A site that mixes charge with grease poses an awkward chemical problem: a binder must cover the hydrophobic side chains without leaving their polar neighbours stripped of water and short of partners. The target here, a phage baseplate plug family protein from Desulfovibrio, offered such a mixture across a helix, nearby strands and loops. The binder was a 126-residue nanobody. Every structure and binding effect was predicted by computer, and none was measured.

Target sequence: MLELPLEATVNQEFLVTLGEQDCTVALYQRGAGMYLDLRVGGVTVCQGAICQPGIGIIQAATDTFEGQLYMLDERSRPDQQQAPQWTGLGTRWRLYWLTPEEVDEVETANFEAALNG

Starting nanobody: EVQLVESGGGLVQAGDSLRLSCTASGRSVSNDIVAWFRQAPGKEREFVSVIYLRSGRTDYADSVRGRFSISADSAKNTVYLQMNSLKPEDTAVYYCAVGPLFANGPVVDPRSYLHWGQGTQVTVSS

Folding the sequences together gives this model.
Amino acid sequence: MLELPLEATVNQEFLVTLGEQDCTVALYQRGAGMYLDLRVGGVTVCQGAICQPGIGIIQAATDTFEGQLYMLDERSRPDQQQAPQWTGLGTRWRLYWLTPEEVDEVETANFEAALNG
Amino acid sequence: EVQLVESGGGLVQAGDSLRLSCTASGRSVSNDIVAWFRQAPGKEREFVSVIYLRSGRTDYADSVRGRFSISADSAKNTVYLQMNSLKPEDTAVYYCAVGPLFANGPVVDPRSYLHWGQGTQVTVSS
């Protein structure tokens, strides 16, 4: 899994290569919500996707983008998770790309722990 | 922000079936974990069933295994709980909840879930 470095700013847009995918990422706060736009090789994959802690940002099925983006609140406790705020980008809230295989691994670990925890 | 609305509750007799629905709005939940919990008077919320919408994996509490079935219709952004062979002990308010894959808490723990519906009452008379 790969961290996308963020600036602590209300709006940012950057180029990043995720695997072999040349991406343009825009990340911006509007009111209380943090939103993400993603383009892969000039093709729009999503616009205005809300970033909620630990929830996959790419919501629609697509064959244009491989993997998933997660905004993580770096607090360890489930009851302390909060929506991202621009002042904490790159420190408290970090953006990650996971390959499809990495998402499968995380889901499998979650599923196997569900009834043993 | 996702909003969840449960429906389909009611008063039924022991042995009857009932299907609950949980419809999400505001965003797709197709990559989320969705669970049903229930709360009887004087008790804590109890895990009932979970579906991992990305993969279609499901699991159930032992008390309902073999009687209840969880499913989804991604086109309608809706999760269902089919409840068969209902017993008076199944009487409760049923809640649906959405949780992140990265919660790091057990899916049976209500604290692992970010968003909750308002609940729908199921009453099973003998």

Numbering runs sequentially along each chain, without an antibody scheme. In the starting model, the binder's CDR1 met the target's loop around Q52 to Q59, CDR2 lay along the helix bearing E107 and F111, and CDR3 reached between them. All mutations were in the binder, and each mutant was compared with the parent sequence, meaning the best design up to that point.

The first mutant was L101Q, in CDR3. The leucine had rested against target V106 and E107, while its backbone hydrogen-bonded to G54 and N110. The short version for L101Q: likely no change in binding, so the parent stayed. The modelled pose shifted, however, and the glutamine only grazed target L72. A tie reached in another pose did not show that the two side chains were interchangeable.

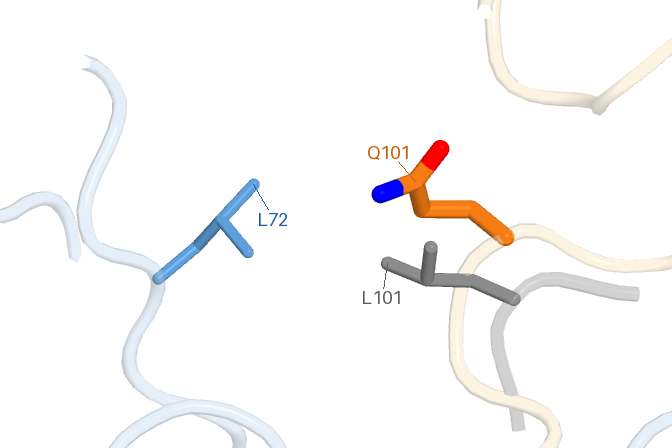
L101Q near target L72, with the old binder laid onto the new pose; the old side chain is gray, the new one orange and target residues blue. Only one of the repeated predictions is pictured each time, with dashes for its possible hydrogen bonds; some don't hold up in repeat predictions, and the text doesn't count them.

D32I replaced a CDR1 aspartate that only brushed target I55. It was worth a look because it severely impaired predicted binding, and it was dropped. The mutant could not be placed reliably on the target. Pairing isoleucines might seem attractive, but a branched, greasy side chain may have disturbed the CDR1 loop.

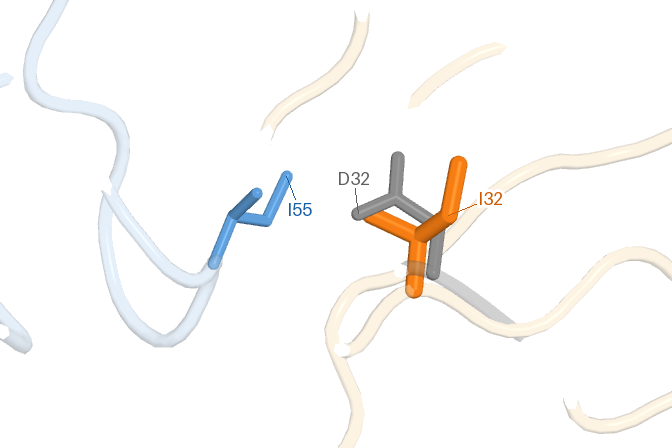
D32I near target I55, with the mutant laid onto the parent's pose.

S30L+L101R combined changes in CDR1 and CDR3. S30 had skimmed target Q59, and L101 had lain against V106 and E107. Against the parent, the pair likely lost heavily on binding. No dependable pose emerged, so there was no evidence that the arginine paired with target E107, and neither mutation could be blamed alone.

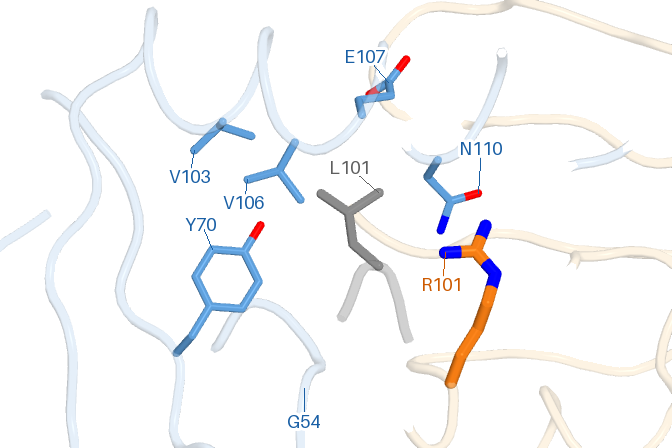
L101R laid onto the parent's pose, among target G54, V106, E107 and N110.

D32N returned to the aspartate beside target I55, keeping its size but removing its charge. The short version: likely worse binding, and the parent was retained. The binder adopted another pose, with the asparagine just reaching target E105. The aspartate may have helped organise CDR1, but its faint target contact did not explain the loss.

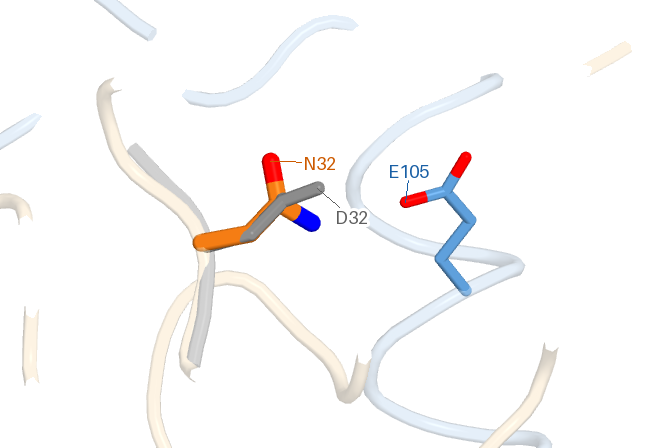
D32N near target E105, with the old binder laid onto the new pose.

D59T altered a CDR2 aspartate at the fringe of target F111 and L115. It deserved attention because it improved predicted binding, and it became the parent sequence. The threonine lightly touched the same residues, along with A114. A carboxylate is costly to shield from water, so a neutral side chain with a methyl group probably suited this hydrophobic end of the helix better.

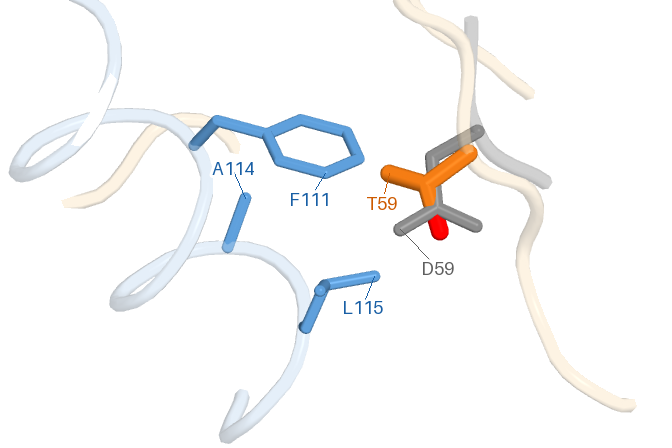
D59T beside target F111, A114 and L115.

Y52E+F102P changed a pair of aromatic residues. Y52 in CDR2 had covered target E107, N110 and F111 and hydrogen-bonded to N110. F102 in CDR3 had nestled among target Y70, L72, L98 and V106, with a backbone hydrogen bond to G54. Against the parent, this mutant was predicted to lose by a wide margin. It had no trustworthy pose. Glutamate could have repelled target E107, while proline lacks both the aromatic ring and a backbone NH; either change might have sufficed.

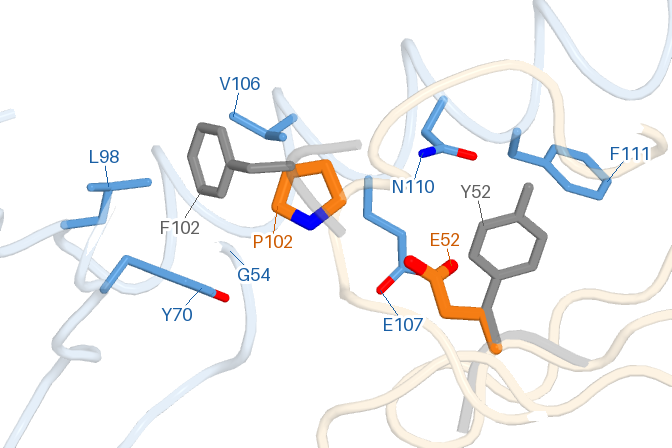
Y52E+F102P laid onto the parent's pose, with target Y70, L98, V106, E107 and F111.

P100G removed a CDR3 proline that leaned on target G54. In short, binding was likely better, and the mutation was carried forward. The glycine made only glancing contact with target G54 and I55, so added packing was not the explanation. Its backbone freedom may have let the neighbouring L101 and F102 settle more comfortably.

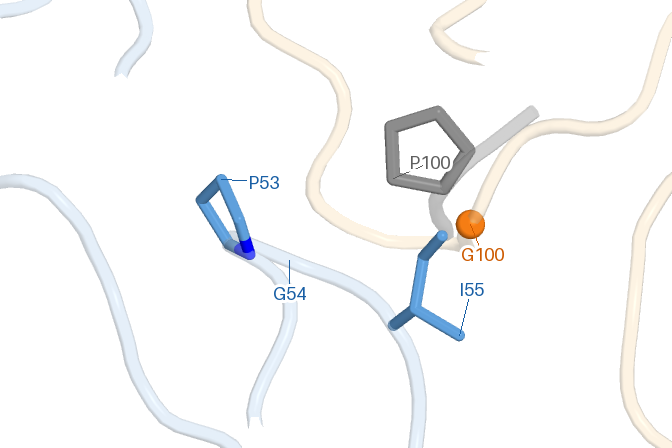
P100G beside target P53, G54 and I55.

S55T added a methyl group to a CDR2 serine that hydrogen-bonded to target E107. The instructive result was that predicted binding hardly moved, so the serine stayed. Threonine kept the bond and also pressed against E107, while binder N104 lost its hydrogen bond to target Q81. Either small hydroxyl side chain seemed able to serve here.

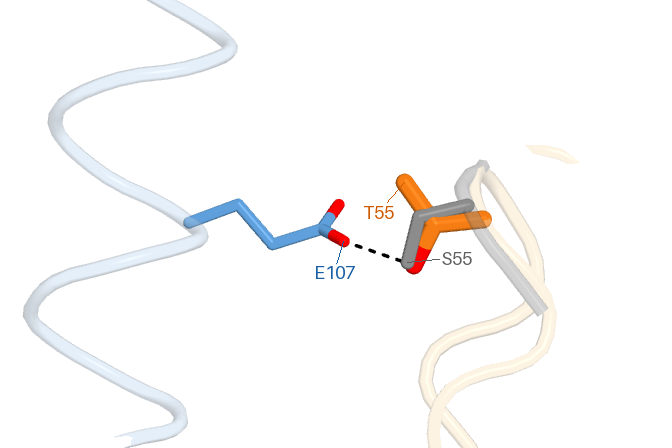
S55T next to target E107.

L114Y enlarged a CDR3 leucine that sat against target P53. Against the parent, it likely lost on binding and was set aside. The tyrosine lay on target I55 instead. Binder N104 lost hydrogen bonds to target Q81 and the R75 backbone, and binder H115 lost its packing with target Q52. The larger ring may have nudged CDR3 out of position.

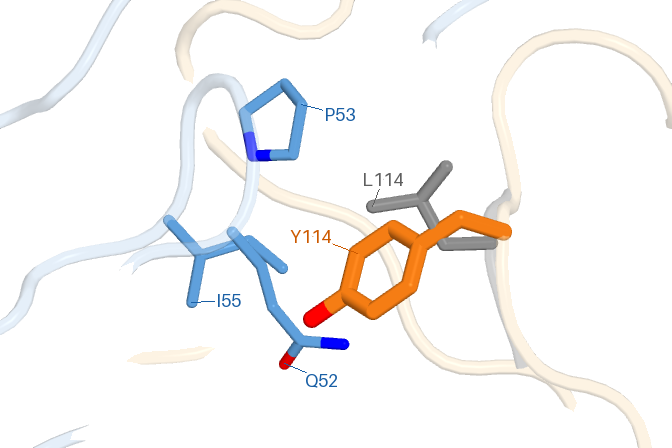
L114Y near target Q52, P53 and I55.

D32A+V108T came next. In the current parent's model, D32 hydrogen-bonded to target Q59, while V108 in CDR3 had no lasting target contact. The short version for this pair: likely better binding, making it the new parent. The alanine brushed target I55 and the threonine stayed clear of the target. Binder R27 gained a hydrogen bond to the target's G56 backbone, and binder S28 met Q59 through packing and a backbone hydrogen bond, although binder N104 lost its bond to Q81. CDR1 may have reseated itself, but the credit could not be divided. The charge at position 32 was evidently dispensable in this setting.

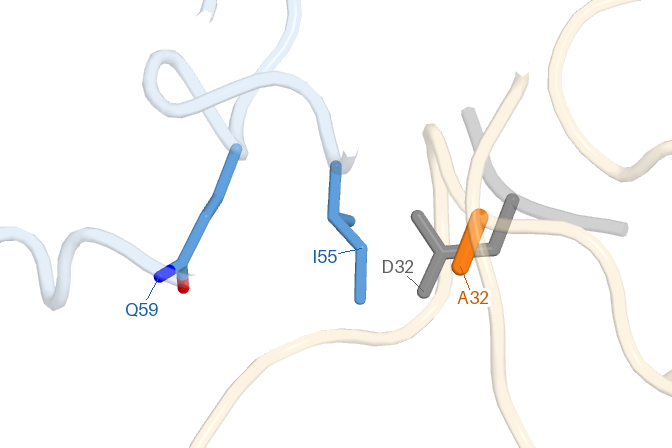
D32A near target I55 and Q59.

G99L put a side chain on a CDR3 glycine that just reached target I55. It was notable for sharply weakening predicted binding, and it was discarded. No reliable placement was found. The position may have had no room for leucine, or may have needed a backbone shape that glycine adopts most easily.

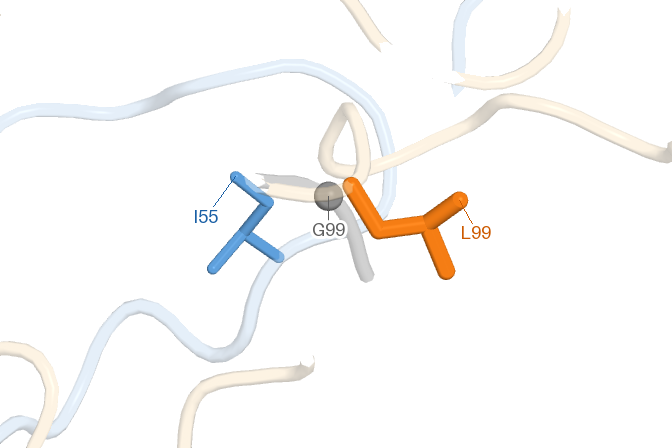
G99L near target I55, with the mutant laid onto the parent's pose.

R54K exchanged one positive residue for another in CDR2. The arginine had formed salt bridges with target D104 and E107 and lain against V103 and D104. Against the parent, R54K likely lost badly on binding. Its pose was too uncertain to interpret. Arginine's broad, flat guanidinium group can span neighbouring carboxylates, and lysine's compact amine probably could not reproduce that geometry.

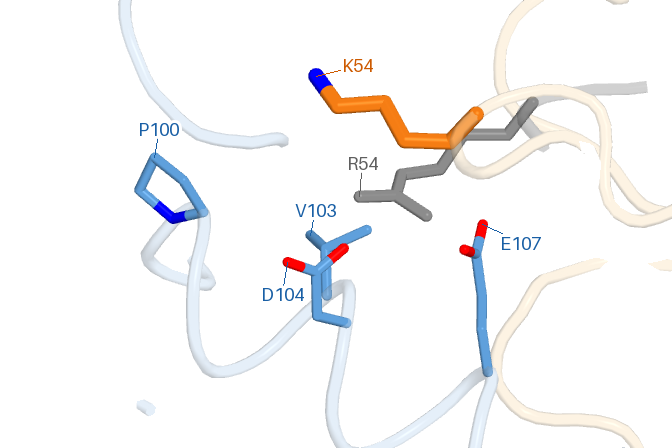
R54K with target V103, D104 and E107.

V29I+A32D+G105N restored the aspartate and changed two other positions. In CDR1, V29 had no persistent target contact and A32 skimmed target I55; in CDR3, G105 grazed target P78. In brief, binding was likely better, and all three mutations entered the parent sequence. I29 stayed off the target and D32 only brushed I55, but N105 hydrogen-bonded to the P78 backbone. Binder N31 and N104 gained bonds to the backbones of target Q59 and R77, respectively, and binder Y113 bonded through its backbone to Q80. The recently gained R27 and S28 hydrogen bonds disappeared, as did that from N104 to target R75. A closer polar fit to the loop around P78 was a plausible cause, although no mutation was isolated.

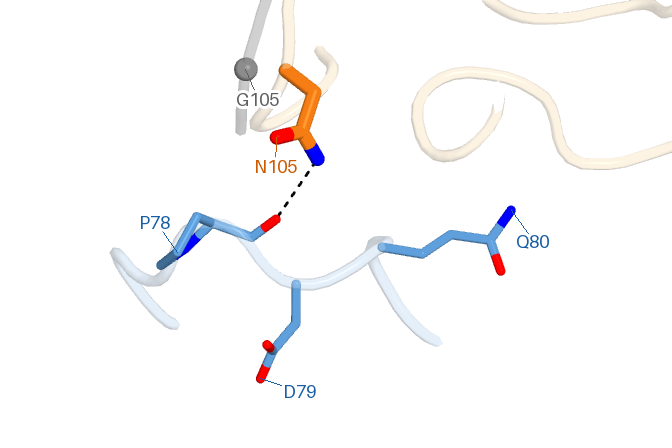
G105N beside target P78, D79 and Q80.

S28A+F102W+Y113H touched three parts of the interface. S28 had rested on target Q59, F102 had occupied the patch around Y70 with backbone hydrogen bonds to G54 and Q81, and the Y113 backbone had bonded to Q80. The combination was informative because it greatly impaired predicted binding, and the parent stood. The tryptophan still covered the patch and reached target M1, but the backbone bonds were gone. A28 only skimmed Q59, and H113 had no steady contact. Binder N104 also lost its bond to target R77, and binder L114 its packing with I55. This suggested a displaced CDR3, without identifying the responsible mutation.

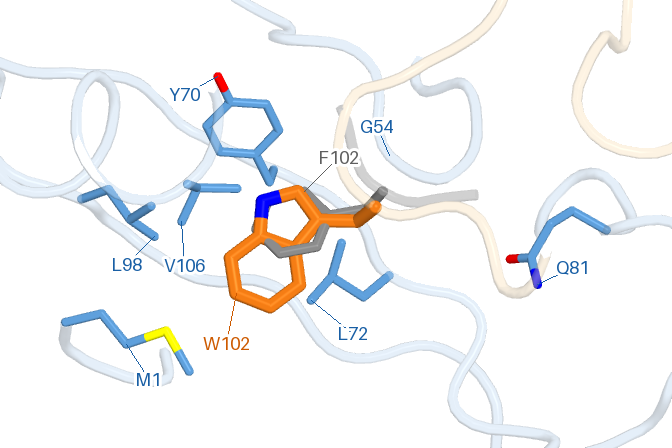
F102W among target M1, G54, Y70, L72, L98 and V106.

G99R+N104L changed CDR3 twice. G99 had been in slight contact with target I55, while N104 lay against R77 and hydrogen-bonded to the R77 and D79 backbones. Against the parent, the pair was expected to bind far more weakly. The model offered no credible pose. Bulk at position 99 was a suspect, as with G99L, but leucine at 104 also lacked the amide for side-chain hydrogen bonds.

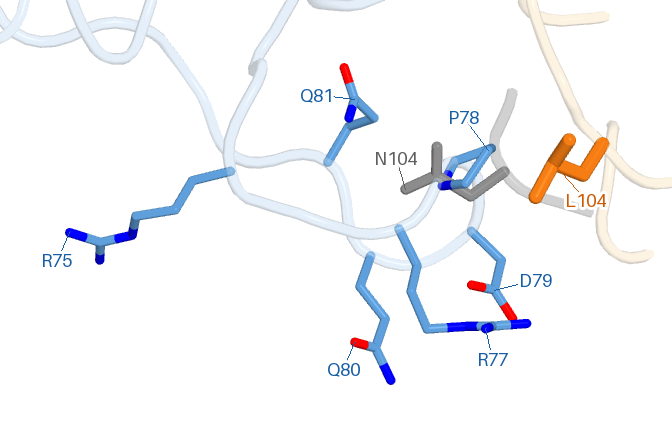
N104L laid onto the parent's pose, beside the target loop carrying R77, P78 and D79.

D32N+L101F+N104V altered the aspartate near target I55, the leucine against V106 and E107, and the asparagine bonded to R77 and D79. The short version: likely much worse binding, with nothing carried forward. N32 grazed target Q59. F101 lay on target V103 and E107, keeping the backbone bond to N110 but losing that to G54, and V104 rested on P78 and Q81 without hydrogen bonds. Binder R27 lost its bond to target Q52, and binder R54 and R57 lost their packing and salt bridge, respectively, with D104. New hydrophobic contacts apparently failed to repay the polar losses, though the blame could not be apportioned.

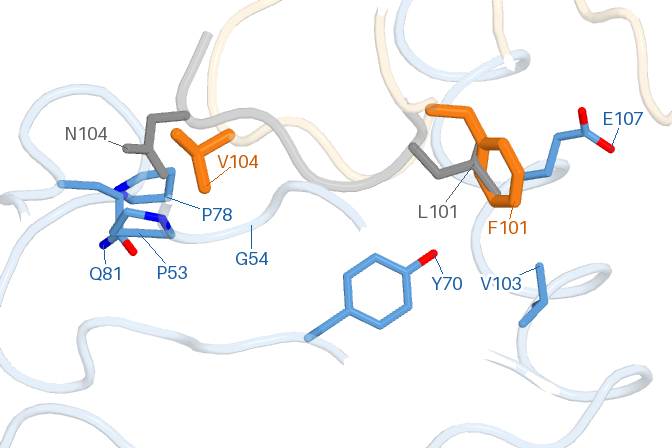
L101F+N104V near target P78, Q81, V103 and E107, with the old binder laid onto the new pose.

F102W was then tested alone, replacing the phenylalanine that lay against target G54, Y70, L72, L98 and V106. It merited a look because it drastically reduced predicted binding by itself, and it was not kept. No convincing pose was obtained. The larger indole probably could not fit while preserving the loop's backbone bonds, which could also account for the earlier triple mutant containing it.

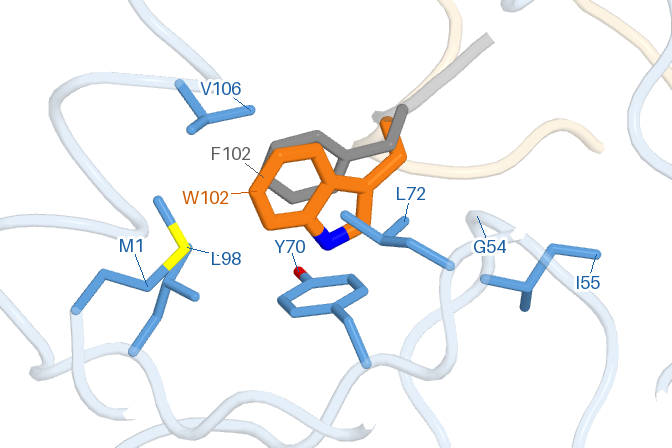
F102W laid onto the parent's pose, among target G54, Y70, L72, L98 and V106.

The best design overall was the parent established by V29I+A32D+G105N, which differed from the start by V29I+D59T+P100G+G105N+V108T. It was predicted to bind far better than the starting nanobody, with a confidently modelled interface.

Final nanobody: EVQLVESGGGLVQAGDSLRLSCTASGRSISNDIVAWFRQAPGKEREFVSVIYLRSGRTTYADSVRGRFSISADSAKNTVYLQMNSLKPEDTAVYYCAVGGLFANNPVTDPRSYLHWGQGTQVTVSS

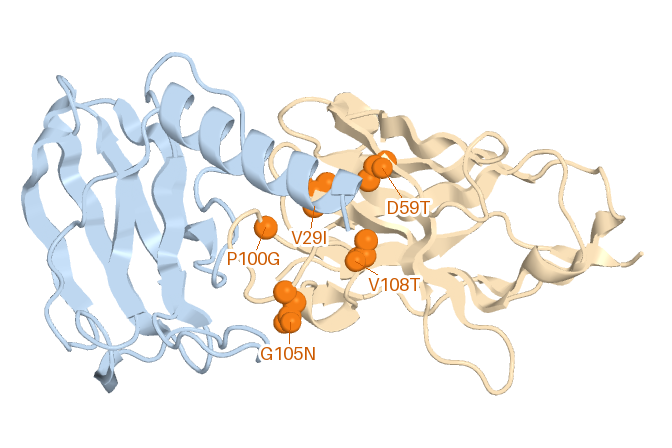
The final complex, with the target pale blue, the binder pale orange and the side chains that differ from the start as orange spheres.

Along the target's helix, the predictions favored binder arginines at 54 and 57 facing D104 and E107, a small hydroxyl at 55, and tyrosine at 52 over N110 and F111. Beside the target's F111 and L115, neutral threonine at binder position 59 was preferred to aspartate. The patch formed by target Y70, L72, L98 and V106 was best served by binder F102, with L101 alongside and both backbones bonded to target G54. Glycines at binder positions 99 and 100 appeared to give that loop the room or freedom it needed.

At the edges, the favored design offered hydrogen-bonding partners: binder N104 and N105 for the target backbone from R77 to D79, and R27, S30, N31 and H115 for target Q52, I58 and Q59. The predictions argued against bulk at binder position 99, tryptophan at 102, tyrosine at 114, lysine at 54, and isoleucine or asparagine at 32. Hydrophobic replacements at 104 also fared poorly, though only in combinations. Overall, they favored keeping the central side chains and adjusting the residues around them.